# Minibinder changes against a hemerythrin-like protein

The target is a hemerythrin-like domain-containing protein from Rhodospirillales.

Target sequence: MEYSLDICKTLHSDHMATVRMLEDLEEALSKIGRNTAPNELSPELTNLLNGLVSIMQTEISSHFRFEEENLFVRLEQMGDMPMLSILRSEHDTIRPLAEKLTEVIEALLAGGITSEIWASVYDMGMELAEREVFHIQKEEMGFLPLLEHVITSEEDQALTVAFATAK

Starting minibinder: MEIDFEEIYSTPSGGVVYYAKALGENIRIFIERRKKGDKYEYTIYVIDVKKGKIIIKDPEKVDDLLDEVYDAIEEAVDELLEEQ

Backbone model:
């Protein structure tokens, strides 16, 4: 999808980086398996888990908050928009899952591997990846086109600066 | 109506997203497939991207032909057009 608004290009870039990280996570988890906790974390897996924590703590949280405080509010002033209610509901599901997963990953990284902790990382990681990518696809193919129809060039400029500042 | 779906995402655990634009209208259609045990569950989102309206369908039975999914999509498109 090619966008004319800078805010849409910026959101698209965030989305693609997040999807790539989540796909790498899914692949790594799938190769190991839920019931086959490794004796130690490879450097590659450690880097992926640290990267995921970084994305959950900064990019997902900051991205969701920006959309809620700047974009959803702006569009909801135009009237009832059920699509935005769906996106907010998905934020409310994903955000606490990301917070819980961060805690379990940090425990895994700090305290060594048990079958129970590993299964939790596997289950929550797979669930988060699926939920977030499904959410991103709706934003890419539904929400961003709506922004392209609604947001003026002047608003786009202000929103793009606001997004850069919030990161 | 002719709807050309593209698979735009899949997961190792069996999740899939199918996507289409409908008929030159500003209608976007997502079909999310999730694996639940030995079965698949589908959720269909039909979105009017100019108005921000959305219709959600959850067909009860789906097979490889996706006929029930197509019926649900046509119903949702009709509902969106009637809201005009």
């Amino acid at each position: 999808m090619e966008y004319s608004l800078d805010i849409c290009k910026t959101l698209h870039s965030d989305h693609m980086a997040t999807v790539r990280m989540l796909e790498d996570l899914e692949e790594a988890l799938s190769k190991i398996g839920r019931n086959t906790a490794p004796n130690e974390l490879s450097p590659e897996l450690t880097n992926l888990l640290n990267g995921l924590v970084s994305i959950m703590q900064t990019e997902i949280s900051s991205h969701f908050r920006f959309e809620e405080e700047n974009l959803f509010v702006r569009l909801e002033q135009m009237g009832d928009m059920p699509m935005l209610s769906i996106l907010r509901s998905e934020h409310d599901t994903i955000r606490p899952l990301a917070e819980k997963l961060t805690e379990v990953i940090e425990a895994l990284l700090a305290g060594g591997i048990t079958s129970e902790i590993w299964a939790s990382v596997y289950d929550m990681g797979m669930e988060l990846a699926e939920r977030e990518v499904f959410h991103i696809q709706k934003e890419e193919m539904g929400f961003l086109p709506l922004l392209e129809h609604v947001i003026t060039s002047e608003e786009d400029q202000a929103l793009t600066v606001a997004f850069a500042t919030a990161k | 109506m002719e709807i050309d779906f593209e698979e735009i995402y899949s997961t190792p655990s069996g999740g899939v997203v199918y996507y289409a634009k409908a008929l030159g209208e500003n209608i976007r259609i997502f079909i999310e497939r999730r694996k639940k045990g030995d079965k698949y569950e589908y959720t269909i989102y039909v979105i009017d991207v100019k108005k921000g309206k959305i219709i959600i369908k959850d067909p009860e039975k789906v097979d490889d032909l996706l006929d029930e999914v197509y019926d649900a999509i046509e119903e949702a498109v009709d509902e969106l057009l009637e809201e005009q």

All structures and binding outcomes here come from prediction, and none has been measured.

## The face of the binder's sheet

Mutant 1 carries p.Ile54Ala in strand 5, where the isoleucine packs against target Pro82, Met83 and Ile86. Predicted affinity increases, and this becomes the baseline. Alanine keeps Pro82 and Met83, while binder Tyr45 takes up Ile86 and binder Phe30 loses target Gln137. The smaller side chain may let the sheet settle more comfortably against this helix.

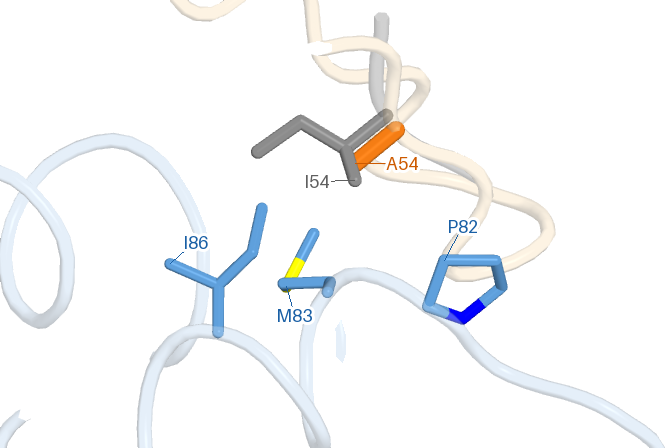
The p.Ile54Ala site beside target Pro82, Met83 and Ile86, with the old side chain gray, the new one orange and target residues blue. In every panel, a dashed line is a polar contact in that particular model; the text counts only contacts that most of the models share.

Mutant 2 combines p.Gly15His, p.Arg34Tyr and p.Asp48Ile. Gly15 grazes target Glu130 and Phe134, and Asp48 grazes Met83. Arg34, in strand 3, forms a salt bridge with target Glu130 and packs on Phe134, close to the like-charged Arg131. Predicted affinity falls sharply, and no reliable pose emerges. Crowding at position 15 or loss of the salt bridge could contribute.

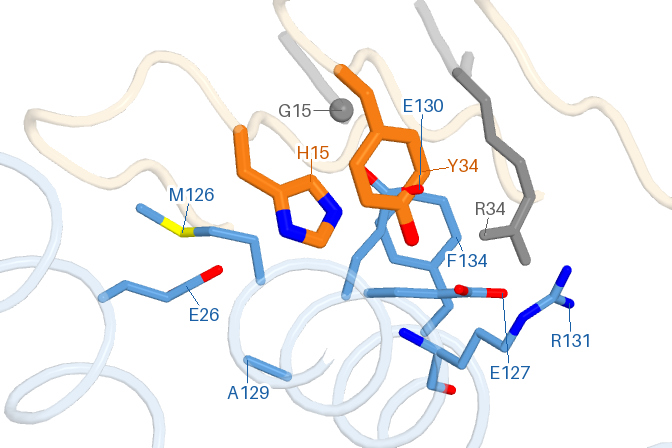
The p.Arg34Tyr and p.Gly15His changes, laid onto the baseline pose near target Glu130, Arg131 and Phe134.

Mutant 3 makes p.Thr11Gly, p.Tyr19Val, p.Ile47Phe and p.Val49Leu. On the target, Thr11 contacts Glu26 and Glu130, Tyr19 contacts Met141, Ile47 contacts Met83, and Val49 lies over Gly142 and Pro145. Predicted affinity is higher, so all four changes enter the baseline. Phe47 spans target Met83 and Lys138, Leu49 keeps the valine's partners, and Gly11 and Val19 barely reach the target. Binder Pro12 gains target Met126 and binder Arg28 gains Met141, though binder Tyr9 loses Glu23. The larger ring may fill the space between helices better, but its share is not isolated.

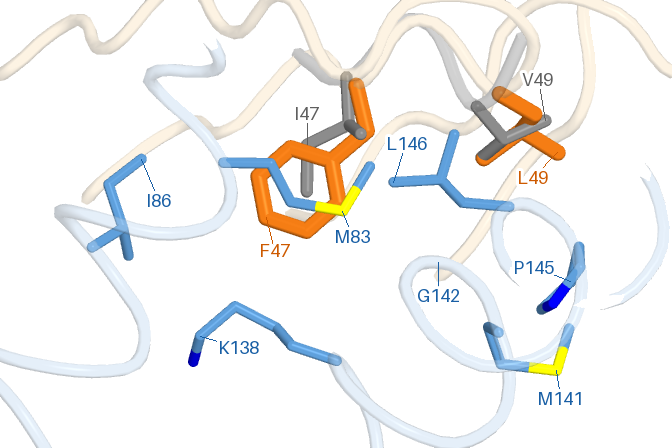
The p.Val49Leu and p.Ile47Phe sites with target Met83, Lys138, Gly142 and Pro145.

Mutant 4 introduces p.Arg28Val, p.Arg34Trp and p.Lys51Phe. Arg28 packs on target Met141 and hydrogen-bonds to its backbone. Arg34 now rests on target Phe134 near Arg131, without its salt bridge, and Lys51 skims Asp80, Met81 and Leu146. Predicted affinity rises, making this the baseline. Trp34 covers target Glu130, Arg131 and Phe134, Val28 keeps the Met141 packing, and Phe51 remains peripheral. Binder Phe30 also regains target Gln137. Trading a repelled positive charge for a broad ring plausibly helps, although the three changes are judged together.

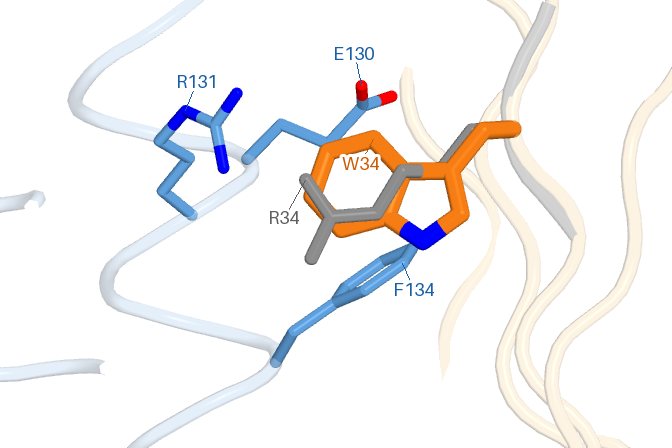
The p.Arg34Trp site against target Glu130, Arg131 and Phe134.

## The edge strands and their loops

Mutant 5 has p.Tyr9Asn, p.Val17Leu, p.Lys50Phe and p.Gly52Phe. Tyr9 hydrogen-bonds to target Glu26 and packs on Val133 and Phe134. Val17 also meets Phe134, Lys50 brushes target Leu146 and Val150, and Gly52 makes a backbone-to-backbone hydrogen bond with Met83. The result is a large decrease in predicted affinity. The pose shifts: Asn9 keeps only Phe134, Leu17 adds target Gln137, and neither new phenylalanine holds a steady contact. Binder Leu49 also leaves its patch. Losing hydrogen bonds at both edges of the sheet probably contributes.

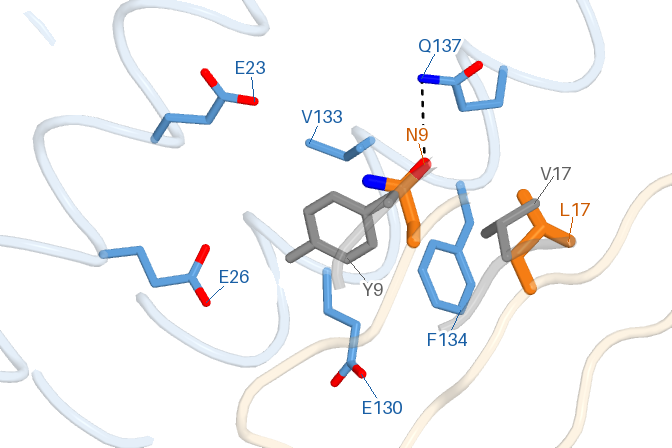
The p.Tyr9Asn and p.Val17Leu sites near target Glu26, Val133, Phe134 and Gln137.

Mutant 6 tests p.Ser13His, p.Arg33Tyr, p.Phe47Ser and p.Ala54Gln. Ser13 lightly touches target Met126 and Glu130, as Arg33 does Phe134. Phe47 packs against target Met83, Ile86 and Lys138, and Ala54 against Pro82 and Met83. Predicted affinity is far lower, with no dependable pose. Polar side chains at 47 and 54 likely suit this greasy patch poorly.

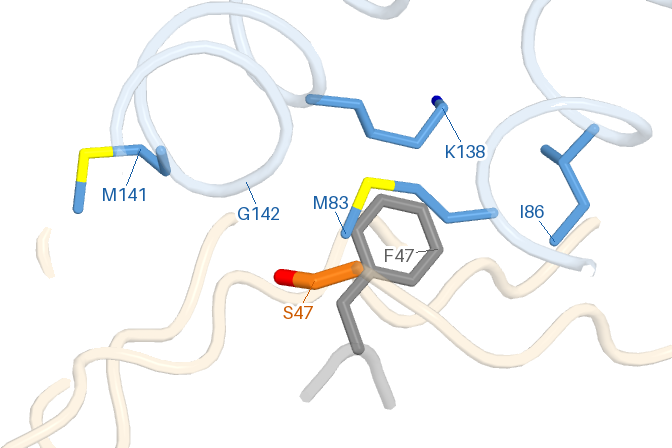
The p.Phe47Ser change, laid onto the baseline pose beside target Met83, Ile86 and Lys138.

In mutant 7 the changes are p.Phe30Ile, p.Trp34Arg, p.Leu49Ile and p.Lys50Ser. Phe30 covers target Gln137, Lys138 and Met141, while Trp34 covers Glu130, Arg131 and Phe134. Leu49 sits on target Gly142 and Pro145, and Lys50 is at the rim. Predicted affinity falls steeply. Ile30 retains only Lys138 and Arg34 only Phe134; Ile49 keeps its partners, and Ser50 has none. Binder Phe51 gains target Met78 and Met81, but strand 5 loses its hydrogen bonds to target Asp80 and Met83. Reduced aromatic coverage and a loosened edge are both plausible causes.

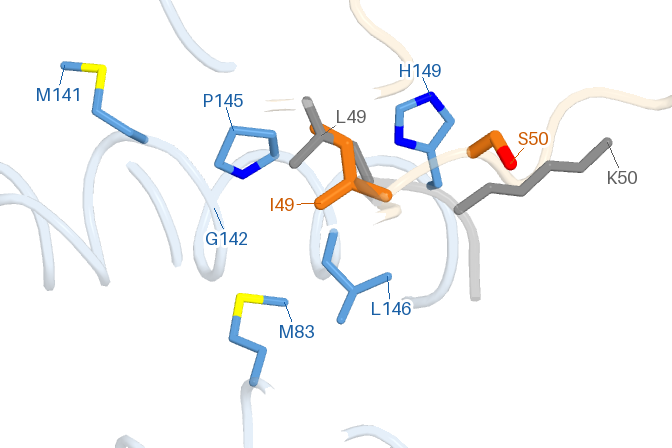
The p.Leu49Ile and p.Lys50Ser sites near target Gly142, Pro145, Leu146 and His149.

Mutant 8 brings together p.Pro12Lys, p.Glu32Tyr, p.Arg33Lys and p.Phe51Gln. Pro12 packs on target Glu26 and Met126. Glu32 rests on target Phe134 and pairs with Lys138, despite nearby Glu90, while Arg33 and Phe51 make only glancing contact. Predicted affinity decreases greatly, and the binder finds no convincing placement. Removing the salt bridge is one possible reason.

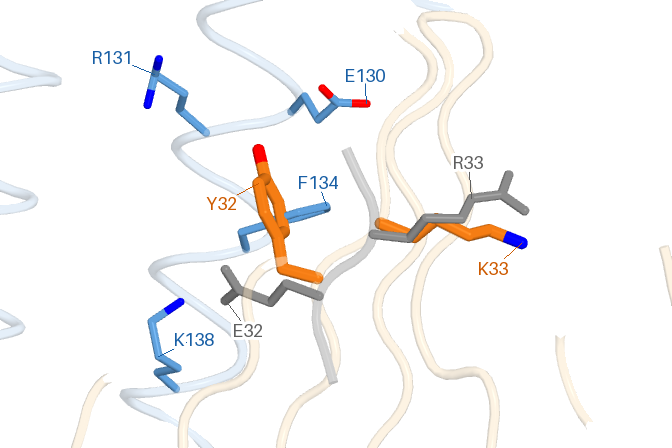
The p.Glu32Tyr and p.Arg33Lys changes, laid onto the baseline pose near target Phe134 and Lys138.

Mutant 9 has only p.Lys53Asp, at a strand 5 lysine that hydrogen-bonds to the backbone of target Asp80. Predicted affinity is lower. The aspartate loses that bond and just brushes target Pro82 and Met83. A short acidic side chain cannot donate the bond as lysine can, and Asp80 may also repel it.

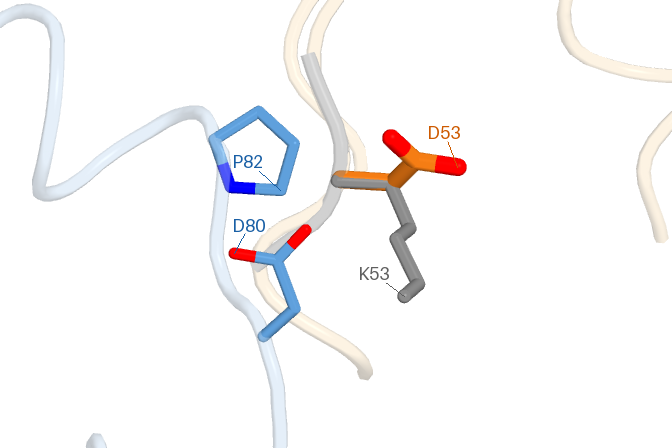
The p.Lys53Asp site beside target Asp80 and Pro82.

Mutant 10 makes the single change p.Lys50Asn, in the loop that skims target Leu146 and Val150. Predicted affinity falls by a wide margin. Asparagine still brushes both, plus target His149, so the contacts do not explain the result.

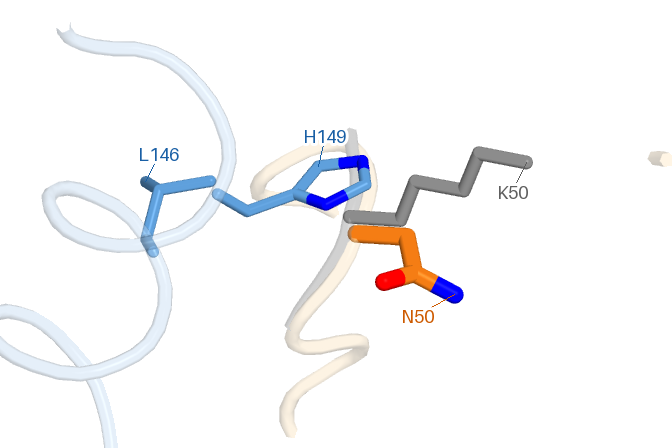
The p.Lys50Asn site near target Leu146 and His149.

## The central strands and the first hairpin

Mutant 11 carries p.Val16Ala, p.Phe30Asn, p.Phe47Leu and p.Phe51Leu. Val16 and Phe51 hardly meet the target, whereas Phe30 and Phe47 share target Lys138 and extend to Met141 and Met83, respectively. Predicted affinity is much lower, and no pose can be trusted. Removing both central rings probably strips away too much packing surface.

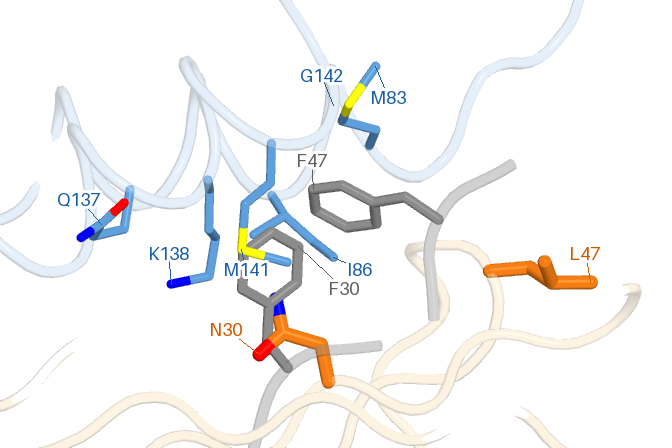
The p.Phe30Asn and p.Phe47Leu changes with target Met83, Ile86, Gln137, Lys138 and Met141.

Mutant 12 is p.Pro12Ala, at the loop residue resting on target Glu26 and Met126. Predicted affinity is about the same, and the baseline keeps proline. Alanine preserves both contacts and adds a backbone hydrogen bond to Glu26, which may offset the loss of proline's rigidity.

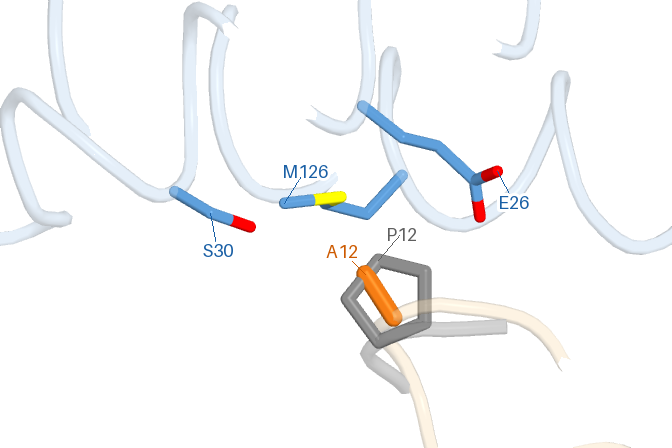
The p.Pro12Ala site beside target Glu26, Ser30 and Met126.

Mutant 13 joins p.Ser13Thr, p.Val28Asn and p.Lys50Asn. Val28 packs on target Met141, while Ser13 and Lys50 graze opposite ends of the site. Predicted affinity decreases markedly. In a shifted pose, Thr13 packs on target Met126 and Glu127 and hydrogen-bonds to Glu130, but Asn28 has no steady partner and Asn50 only brushes Pro82. Binder Tyr9 loses its bond to target Glu26, and binder Leu49 loses its packing. Since p.Lys50Asn is costly alone, threonine need not be responsible.

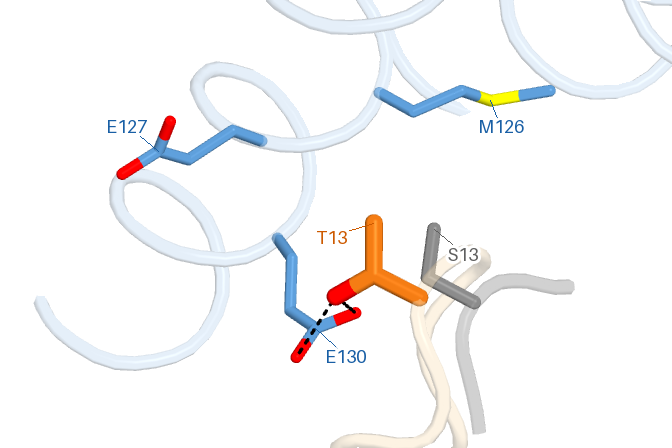
The p.Ser13Thr site with target Met126, Glu127 and Glu130.

Mutant 14 combines p.Val28Asn, p.Lys50Asn and p.Lys53Asp, replacing the Met141 packing partner, the rim lysine near target Leu146 and the donor to target Asp80. Again predicted affinity is far lower. Asn28 packs on Met141 and hydrogen-bonds to its backbone, but Asn50 and Asp53 make only faint contact. The two lysine changes, each unfavorable alone, could account for the loss.

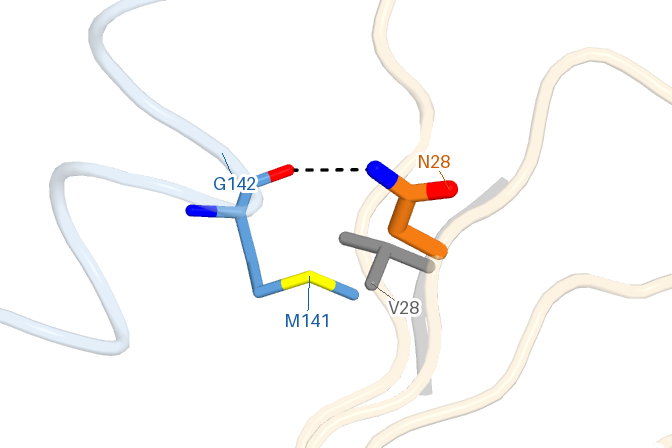
The p.Val28Asn site in the triple mutant, beside target Met141 and Gly142.

Mutant 15 isolates p.Val28Asn, at the strand 3 valine against target Met141. Predicted affinity falls heavily, without a credible pose. The hydrogen bond modelled in mutant 14 is therefore no sign that asparagine fits. Valine probably suits both the nonpolar methionine and the strand conformation better.

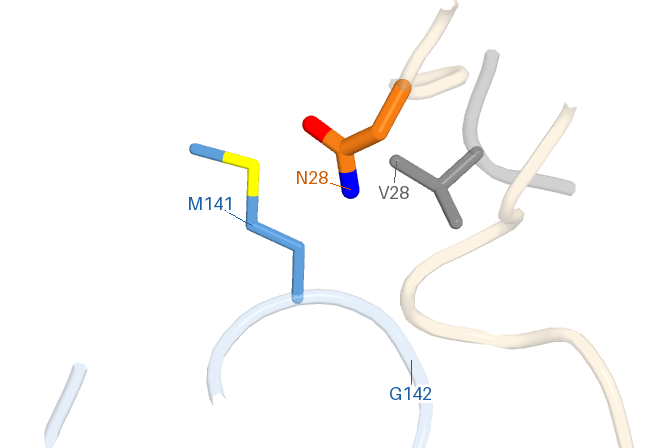
The p.Val28Asn change alone, with target Met141 and Gly142.

Mutant 16 contains p.Ile8Leu, p.Ser13Phe, p.Lys21Tyr and p.Lys53Asp. Ile8 packs on target Gln137, Ser13 grazes Met126 and Glu130, Lys21 grazes Met141, and Lys53 bonds to Asp80. There is a large fall in predicted affinity. Leu8 keeps Gln137, Tyr21 packs on Met141, and Phe13 reaches target Asp123, Met126 and Glu127, with a backbone bond to Glu130. However, Asp53 loses the Asp80 bond and binder Leu49 loses target Pro145. The added packing apparently cannot compensate, though the contacts do not fully explain the size of the fall.

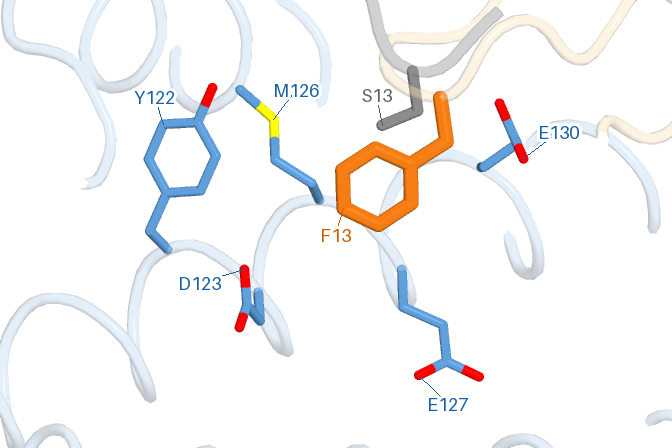
The p.Ser13Phe site near target Asp123, Met126, Glu127 and Glu130.

Mutant 17 makes p.Ser13Ile, p.Phe30Met, p.Glu32Leu and p.Lys53Ser. Ser13 is marginal, but Phe30 packs along target Gln137, Lys138 and Met141, Glu32 pairs with Lys138, and Lys53 bonds to Asp80. Predicted affinity decreases sharply, leaving no reliable pose. Giving up a ring and two polar anchors together may be too much.

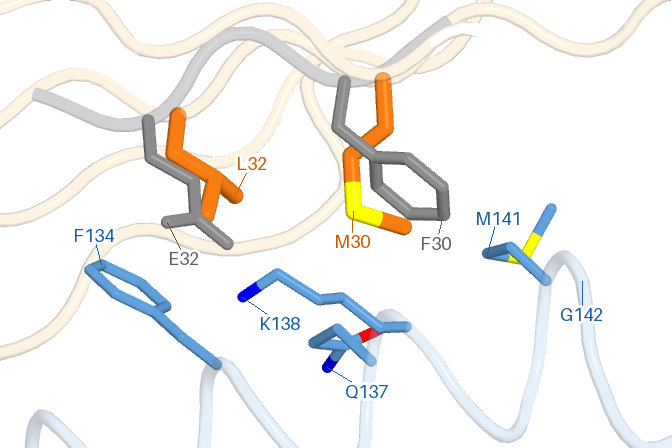
The p.Phe30Met and p.Glu32Leu changes with target Phe134, Gln137, Lys138 and Met141.

Mutant 18 carries p.Tyr9Arg, p.Gly11Asn and p.Lys50Glu. Tyr9 bonds to target Glu26 and packs on Val133 and Phe134, Gly11 skims Glu26, and Lys50 skims Leu146 and Val150. Predicted affinity is much lower. Arg9 keeps the packing and forms salt bridges with target Glu23 and Glu26, Asn11 touches only lightly, and Glu50 has no steady contact. Binder Pro12, Val28 and Lys53 lose target Met126, Met141 and Asp80, respectively. Replacing Lys50 may again be costly, so arginine cannot be judged separately.

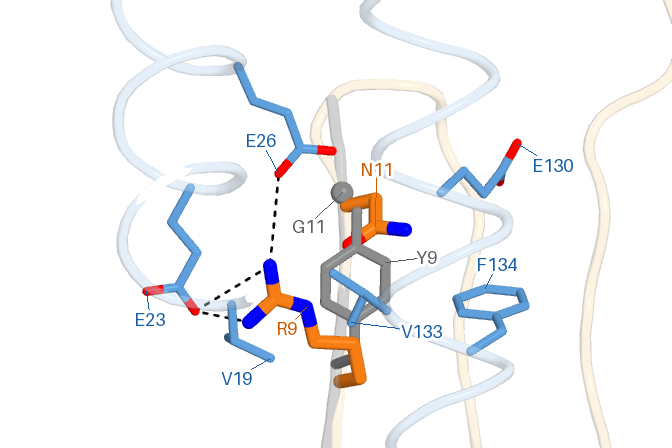
The p.Tyr9Arg and p.Gly11Asn sites near target Glu23, Glu26, Val133 and Phe134.

## The whole interface

Mutant 4 is the best design overall, with a confidently modelled interface and far higher predicted affinity than the start. It carries p.Thr11Gly, p.Tyr19Val, p.Arg28Val, p.Arg34Trp, p.Ile47Phe, p.Val49Leu, p.Lys51Phe and p.Ile54Ala.

Final minibinder: MEIDFEEIYSGPSGGVVYVAKALGENIVIFIERWKKGDKYEYTIYVFDLKFGKAIIKDPEKVDDLLDEVYDAIEEAVDELLEEQ

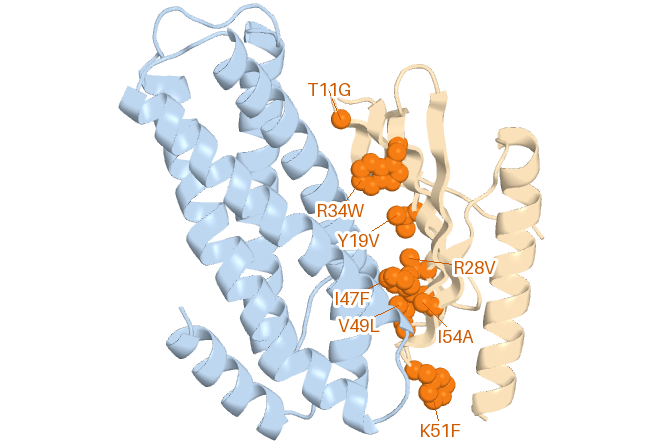
The final complex, with the target pale blue, the binder pale orange and side chains that differ from the start as orange spheres.

The predictions favor a sheet that lays aromatic side chains across the target's helices: Tyr9 and Trp34 around target Phe134, Phe30 along Gln137, Lys138 and Met141, and Tyr45 and Phe47 between Ile86 and Lys138. Support for these rings comes from their contacts and from combined changes. Aliphatic binder residues complete the surface, with Val28 on target Met141, Leu49 over Gly142 and Pro145, and a small Ala54 against Pro82 and Met83. Binder position 12 accepts proline or alanine.

The favored polar links run from binder Tyr9 to target Glu26, Glu32 to Lys138, Lys53 to the Asp80 backbone, and the backbones of Gly15 and Gly52 to Glu130 and Met83. Binder Lys50 is worth keeping despite its slight contact, since every mutant replacing it has far lower predicted affinity.

The predictions argue most directly against asparagine at binder positions 28 and 50 and aspartate at 53. They also disfavor combinations that remove the central rings, or that add contacts around the first hairpin while loosening the opposite edge of the sheet.